# Side chains at the interface of a minibinder and Prp

The target is Prp, a bacterial ribosomal processing cysteine protease. The site considered here is formed mostly by helices and presents both nonpolar and charged side chains. A helical minibinder of 71 residues meets it mainly through its second and third helices.

Target sequence: MIRAEFYEKKGNLTGFKFSGHSGYAEAGEDVACAAVSSAVQLAVNILEELGCESEVSIGDNIIECICKNDGDISNRLLYVLKQHLEAILEEFPNTIKIIISEV

Starting binder sequence: SSDAEIERETRQRVEGMLRYAKENGLGQLEDDVRFLRRVLEALERLGVSPRALLRLAERYQRVFDAEVAAQ

Folding the sequences together gives this model.
């Protein structure tokens, strides 16, 4: 199961940490993982192009992004990313656990 | 170019990529283009300039074209 944790501060999304595992136990997890990875890369590229200062950390089956000088742009972009993950989960049930953590 | 011309070009690029991905059965690319479209629409509502939105679409299209060429 893909763990998709979004960070929230004062009602605004400020970052995320997505982690998976080396094996796929649920049907469609491989497709869901590829879709999440692709969407995350697009989102990070857009944050960079728009001048949103972000720290991106990449490890084995983990990617974390923290937006430092965010505002409405990063909050809205991360919200759209969350909605996109929700759509993937509808197509591939039980593949993603979406979590919001207050920071 | 006027804002209307810039907005039309952005829409044409996104819809062109979407049509190409659909016609060629490139489901993952199709999903990525739909995600991009939703992002651009949200940013437009926040007042991101038409020129910045076009630049984002142009940059993504280079990634899209590279993926198509790797097929």
């Amino acid at each position: 199961m893909i763990r998709a944790e979004f960070y929230e501060k004062k009602g605004n999304l400020t970052g995320f940490k997505f982690s998976g595992h080396s094996g796929y136990a649920e049907a469609g997890e491989d497709v869901a993982c590829a879709a999440v990875s692709s969407a995350v890369q697009l989102a990070v590229n857009i944050l960079e192009e728009l001048g949103c200062e972000s720290e991106v950390s990449i490890g084995d089956n983990i990617i974390e992004c923290i937006c430092k000088n965010d505002g409405d742009i990063s909050n809205r972009l991360l919200y759209v990313l969350k909605q996109h993950l929700e759509a993937i989960l509808e197509e591939f049930p039980n593949t993603i656990k979406i979590i919001i953590s207050e920071v | 170019s006027s804002d209307a011309e810039i907005e039309r070009e952005t829409r044409q690029r996104v819809e062109g990529m979407l049509r190409y991905a659909k016609e060629n059965g490139l489901g993952q690319l199709e999903d990525d283009v739909r995600f991009l479209r939703r992002v651009l629409e949200a940013l437009e509502r926040l007042g991101v300039s038409p020129r910045a939105l076009l630049r984002l679409a142009e940059r993504y299209q280079r990634v899209f074209d590279a993926e198509v060429a790797a097929q």

All structures and binding effects described here are computed predictions, not laboratory measurements. Each variant makes one swap in the binder and is compared with the best design so far.

## Along helix 2

What happens when binder helix 2 takes the swap Gln28→Tyr?

Prediction: The variant ranks worse, and the starting design stays. Gln28 only grazes target Ala34, Ala35 and Ser38, and tyrosine finds no lasting contact at all. A large, rigid ring may be hard to settle against these small side chains.

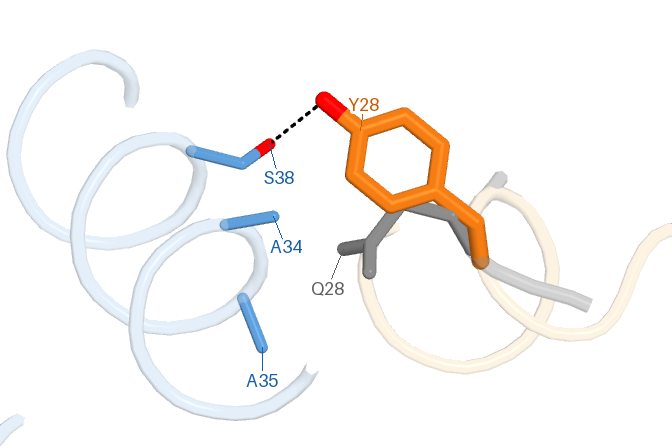
Gln28→Tyr beside target Ala34, Ala35 and Ser38, with the old side chain in gray, the new one in orange and target residues in blue. Dashes in these pictures mark polar contacts in a single prediction; the description keeps to bonds found in a majority of the models.

How does Phe35→Trp, in the middle of helix 2, affect the design?

Prediction: Predicted affinity is far lower, so phenylalanine remains. Its ring sits among target Ala39, Leu42, Val80, Leu81 and His84, a largely nonpolar pocket. With tryptophan, the binder cannot be placed reliably on the target. The larger ring may not fit in this design, though there are no trustworthy new contacts to confirm that.

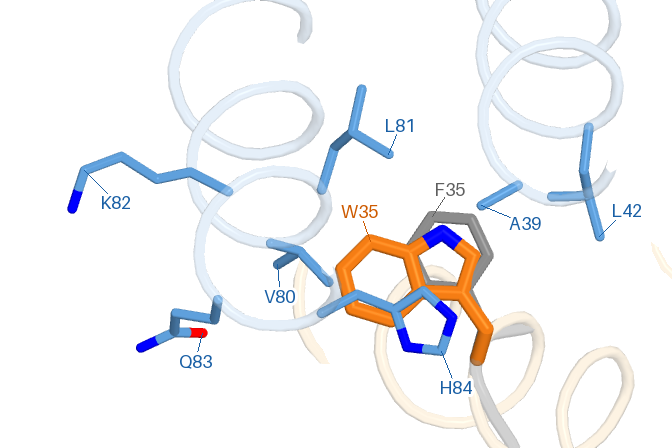
Phe35→Trp laid onto the earlier design's pose, with target Ala39, Leu42, Val80, Leu81, Lys82, Gln83 and His84.

What about a smaller side chain there, Phe35→Val?

Prediction: This variant ranks far worse and is dropped. Again, no dependable binding arrangement emerges. Valine is nonpolar but probably too short to span the pocket from target Ala39 to His84, which suggests that shape matters here as well as hydrophobicity.

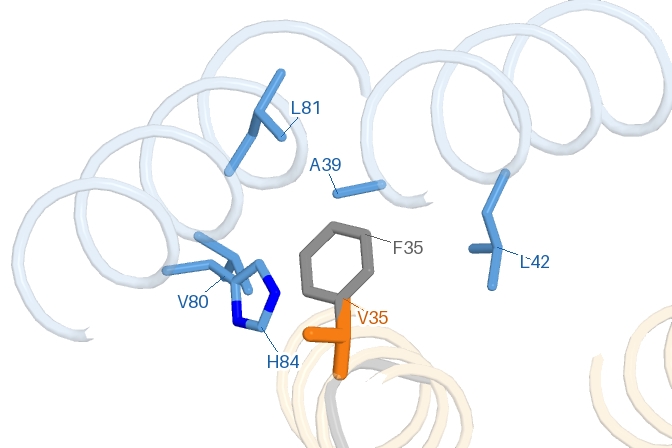
Phe35→Val overlaid on the earlier design's pose, with target Ala39, Leu42, Val80, Leu81 and His84.

At the end of helix 2, what does Leu46→Tyr do?

Prediction: The predicted effect is strongly negative, and leucine is retained. Leu46 rests against target Asp72, Ile73 and Arg76. Tyrosine keeps those neighbours and adds a hydrogen bond to Asp72, but binder Ala42 loses its contact with Arg76. The ring may prop the helix away from the surface, costing more than the new bond provides.

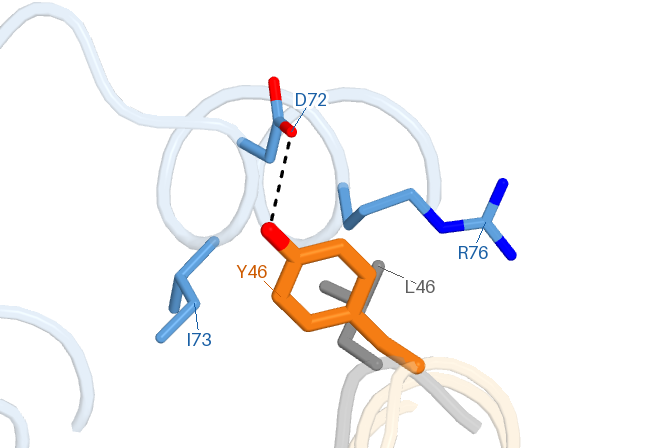
Leu46→Tyr with target Asp72, Ile73 and Arg76.

## The middle of helix 2

How does the charge reversal Arg38→Asp fare?

Prediction: The variant is predicted to bind more tightly and becomes the best design so far. Arg38 forms a hydrogen bond with target His84, whereas aspartate merely brushes target Val80. These contacts do not explain the gain, but they show that a design can give up a hydrogen bond and still rank better.

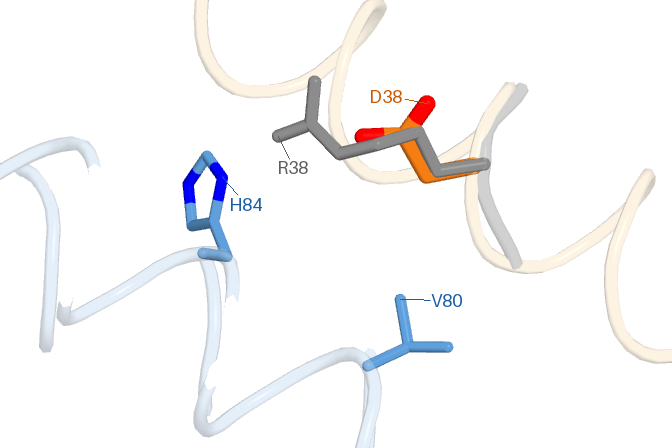
Arg38→Asp with target Val80 and His84.

With Asp38 in the binder, what follows from Phe35→Tyr?

Prediction: The design ranks far worse, so the swap is discarded. Phe35 now also touches target Ala43, which tyrosine misses while keeping the other pocket contacts. Binder Gln28 gains a hydrogen bond to the backbone of target Ala35, but binder Val39, Leu56 and Tyr60 lose contact with target Leu77, Leu50 and Leu42, respectively. Accommodating a polar hydroxyl in this pocket plausibly shifts the whole binder.

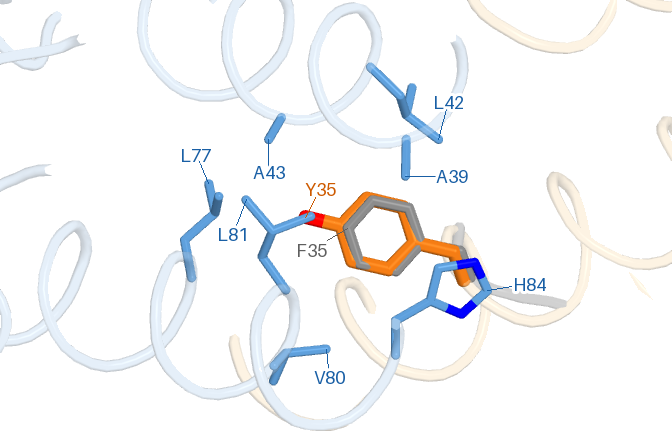
Phe35→Tyr with target Ala39, Leu42, Ala43, Leu77, Val80, Leu81 and His84.

One turn farther along the helix, what is the effect of Val39→Ala?

Prediction: Predicted affinity is higher, and Ala39 is carried forward with Asp38. Valine presses against target Ile46, Leu77 and Val80, which alanine only just reaches. Less contact is not an obvious advantage, but a smaller side chain might relieve crowding and let the helix sit more comfortably.

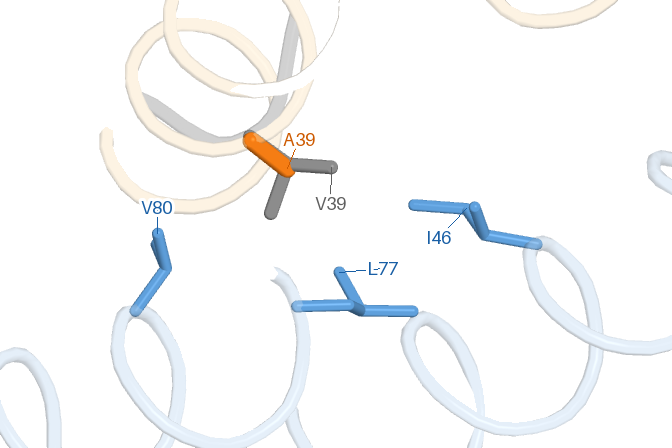
Val39→Ala with target Ile46, Leu77 and Val80.

How does the binder respond to Leu36→Asp?

Prediction: It is predicted to bind far more weakly, and Leu36 stays. Leucine lies against target Leu42, while the aspartate variant has no reliably modelled position on the target. The likely difficulty is that a carboxylate must shed water to sit against a nonpolar side chain that offers no hydrogen bond in return.

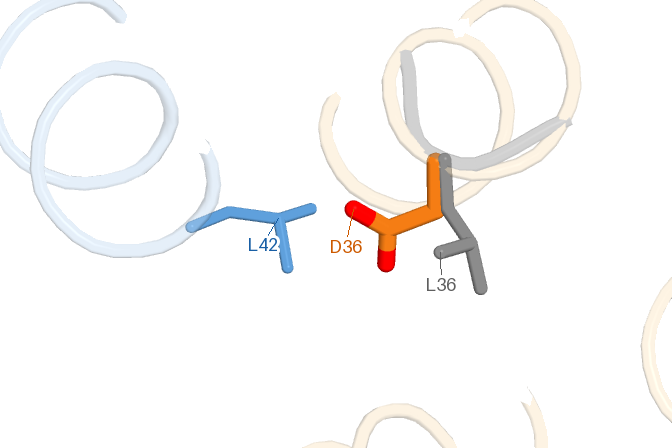
Leu36→Asp superimposed on the earlier design's pose, with target Leu42.

What does Phe35→Trp do now that the binder carries Arg38→Asp + Val39→Ala?

Prediction: The predicted effect is negative, and phenylalanine is kept. This time tryptophan can be placed in the pocket, where it retains phenylalanine's partners, reaches target Leu77 and hydrogen-bonds to the backbone of target Ala39. Binder Asp32 also gains a hydrogen bond to target Ser38, and binder Arg59 a salt bridge to target Glu48. The two earlier swaps may together leave more room for the ring, but the added contacts do not account for its still ranking below phenylalanine.

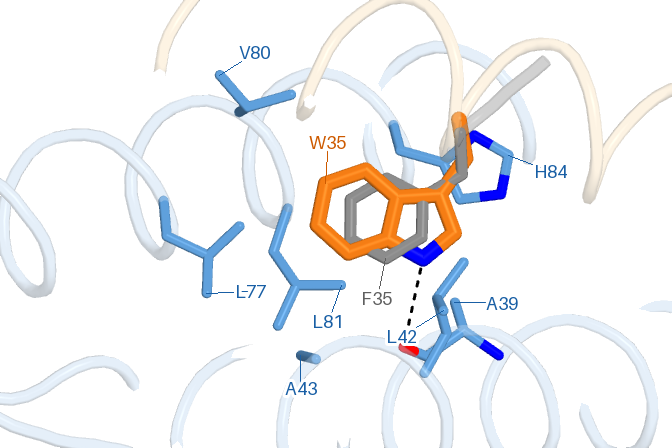
Phe35→Trp with target Ala39, Leu42, Ala43, Leu77, Val80, Leu81 and His84.

## Helix 3 and the flanks of helix 2

On binder helix 3, what comes of Arg59→Tyr?

Prediction: Predicted affinity is much lower, so arginine remains. Arg59 leans on target Asn45 and forms a salt bridge with target Glu49. Tyrosine stays against Asn45 and hydrogen-bonds to it, but cannot form the salt bridge. This variant alone cannot separate the effect of losing the charge from that of adding a stiff ring to a polar patch.

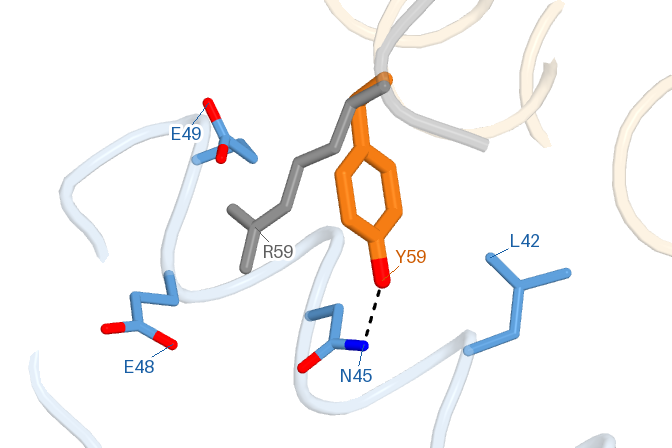
Arg59→Tyr with target Leu42, Asn45, Glu48 and Glu49.

Back on helix 2, how does Gln28→Ile compare?

Prediction: It ranks about the same and is not adopted. Glutamine's glancing contacts give way to firmer packing against target Ala34, and binder Asp32 now touches and hydrogen-bonds to target Ser38. The position seems to accept a medium-sized side chain, polar or nonpolar, more readily than tyrosine.

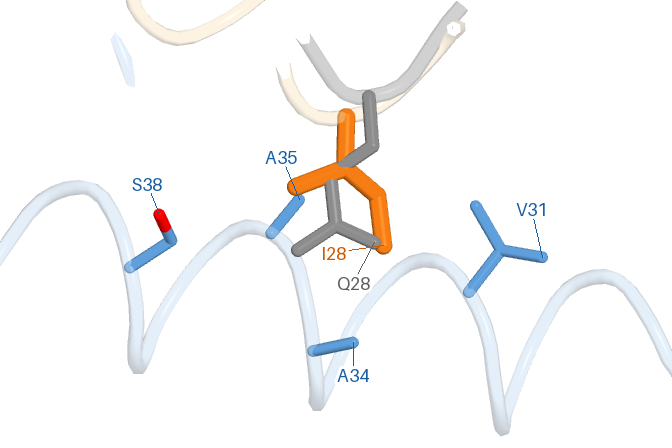
Gln28→Ile with target Val31, Ala34, Ala35 and Ser38.

What happens with Arg59→Ser on helix 3?

Prediction: Predicted affinity is essentially unchanged, and the best design so far keeps arginine. Serine gives up the packing against target Asn45 and only skims target Glu49. Both the Arg59 and Arg55 salt bridges from the binder to Glu49 disappear. They therefore seem dispensable, which points to tyrosine's bulk or shape as the likelier cause of its penalty here.

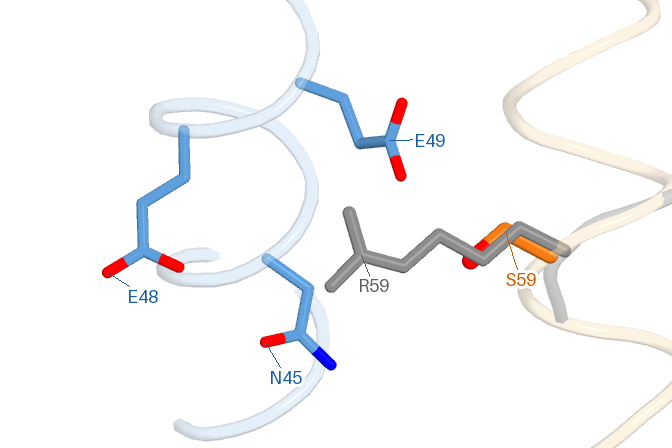
Arg59→Ser with target Asn45, Glu48 and Glu49.

Toward the end of helix 2, what does Leu43→Gln bring?

Prediction: The variant is predicted to bind more weakly and is set aside. Leucine contacts target Leu50. Glutamine does too, and it also touches target Ile73 and hydrogen-bonds to that residue's backbone. Binder Asp32 gains a hydrogen bond to target Ser38, while binder Ala42 parts from target Arg76. Placing an amide among nonpolar side chains probably costs more than the new bonds repay.

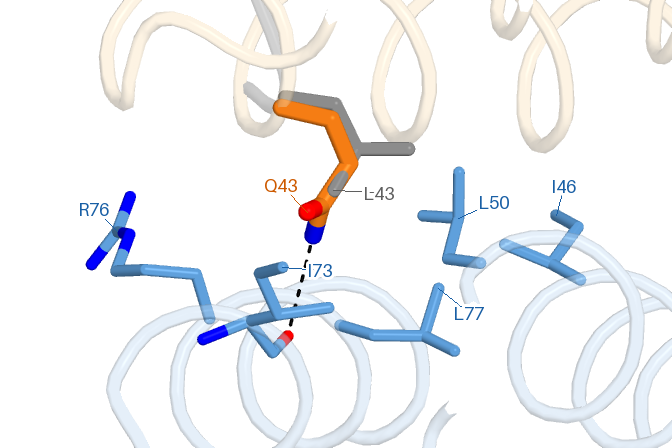
Leu43→Gln with target Ile46, Leu50, Ile73, Arg76 and Leu77.

Early in helix 2, what is the result of Asp31→Arg?

Prediction: The predicted effect is positive, and Arg31 joins Asp38 and Ala39 in the best design so far. Aspartate holds a negative charge close to that of target Glu91. Arginine instead forms a salt bridge with Glu91 and lies against target Phe92. Turning repulsion into attraction is the likely benefit, perhaps helped by the long side chain's contact with the aromatic ring.

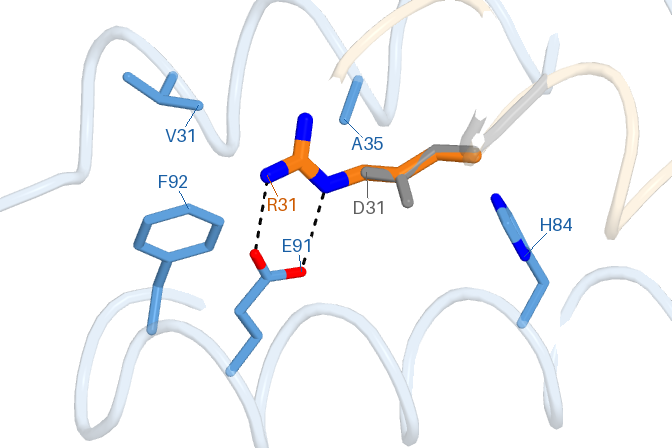
Asp31→Arg with target Val31, Ala35, His84, Glu91 and Phe92.

## Around target Leu50

How does Leu43→Met on binder helix 2 turn out?

Prediction: The predicted effect is neutral, so leucine stays. Methionine preserves the contact with target Leu50 and extends to target Ile73, Arg76 and Leu77. Taken with the glutamine variant, this suggests that nonpolar character matters more here than how far the side chain reaches.

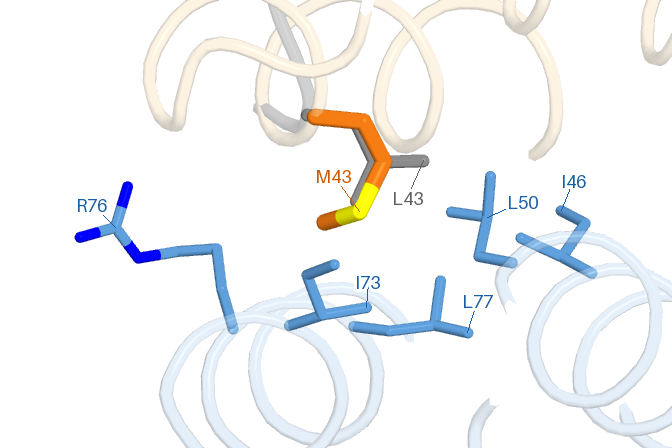
Leu43→Met with target Ile46, Leu50, Ile73, Arg76 and Leu77.

What does Ala52→Val do near the start of helix 3?

Prediction: The ranking hardly moves, and alanine is retained. Both side chains make only faint contact with target Leu50. Binder Arg55 gains packing against target Glu49, while binder Leu56 loses its contact with Leu50. The extra bulk appears to rearrange nearby contacts without a net benefit.

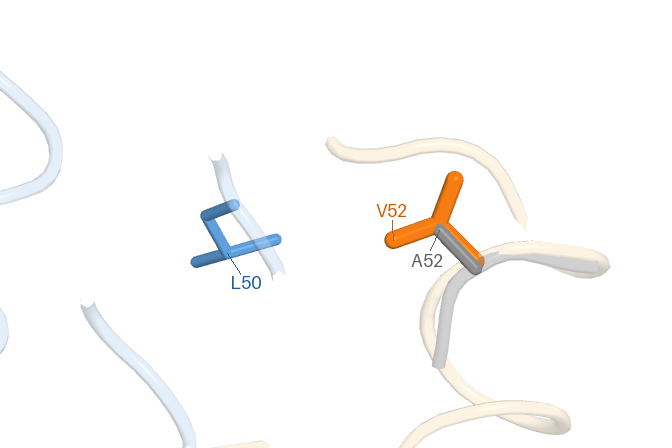
Ala52→Val with target Leu50.

## The whole interface

The best design overall carries Asp31→Arg + Arg38→Asp + Val39→Ala. It ranks far better than the starting design, and its interface is predicted with confidence.

Final binder sequence: SSDAEIERETRQRVEGMLRYAKENGLGQLERDVRFLRDALEALERLGVSPRALLRLAERYQRVFDAEVAAQ

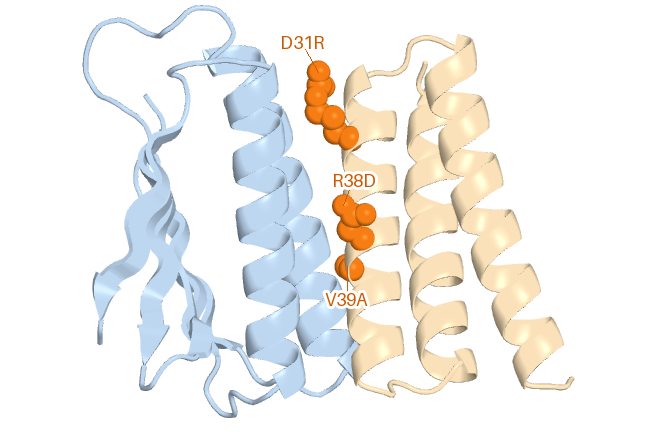
The final complex, with the target in pale blue, the binder in pale orange and the side chains that differ from the start as orange spheres.

The predictions favor a binder anchored by Phe35 in the pocket of target Ala39, Leu42, Ala43, Val80, Leu81 and His84. Around that anchor they favor binder Leu36 against target Leu42, leucine or methionine at position 43 against target Leu50, and binder Leu46 beside target Ile73. Binder Ala42, Val48, Leu56 and Tyr60 add further packing, although no swap tests them directly.

Alanine is preferred to valine at binder position 39, and aspartate to arginine at 38. Position 31 is best served by the positively charged arginine, facing target Glu91, whereas the salt bridges to target Glu49 appear optional.

The predictions argue against valine, tyrosine or tryptophan at binder position 35, aspartate at 36, glutamine at 43, and tyrosine at 28, 46 or 59. Overall, they favor matching a side chain's size, polarity and charge to its surroundings over simply adding contacts or hydrogen bonds.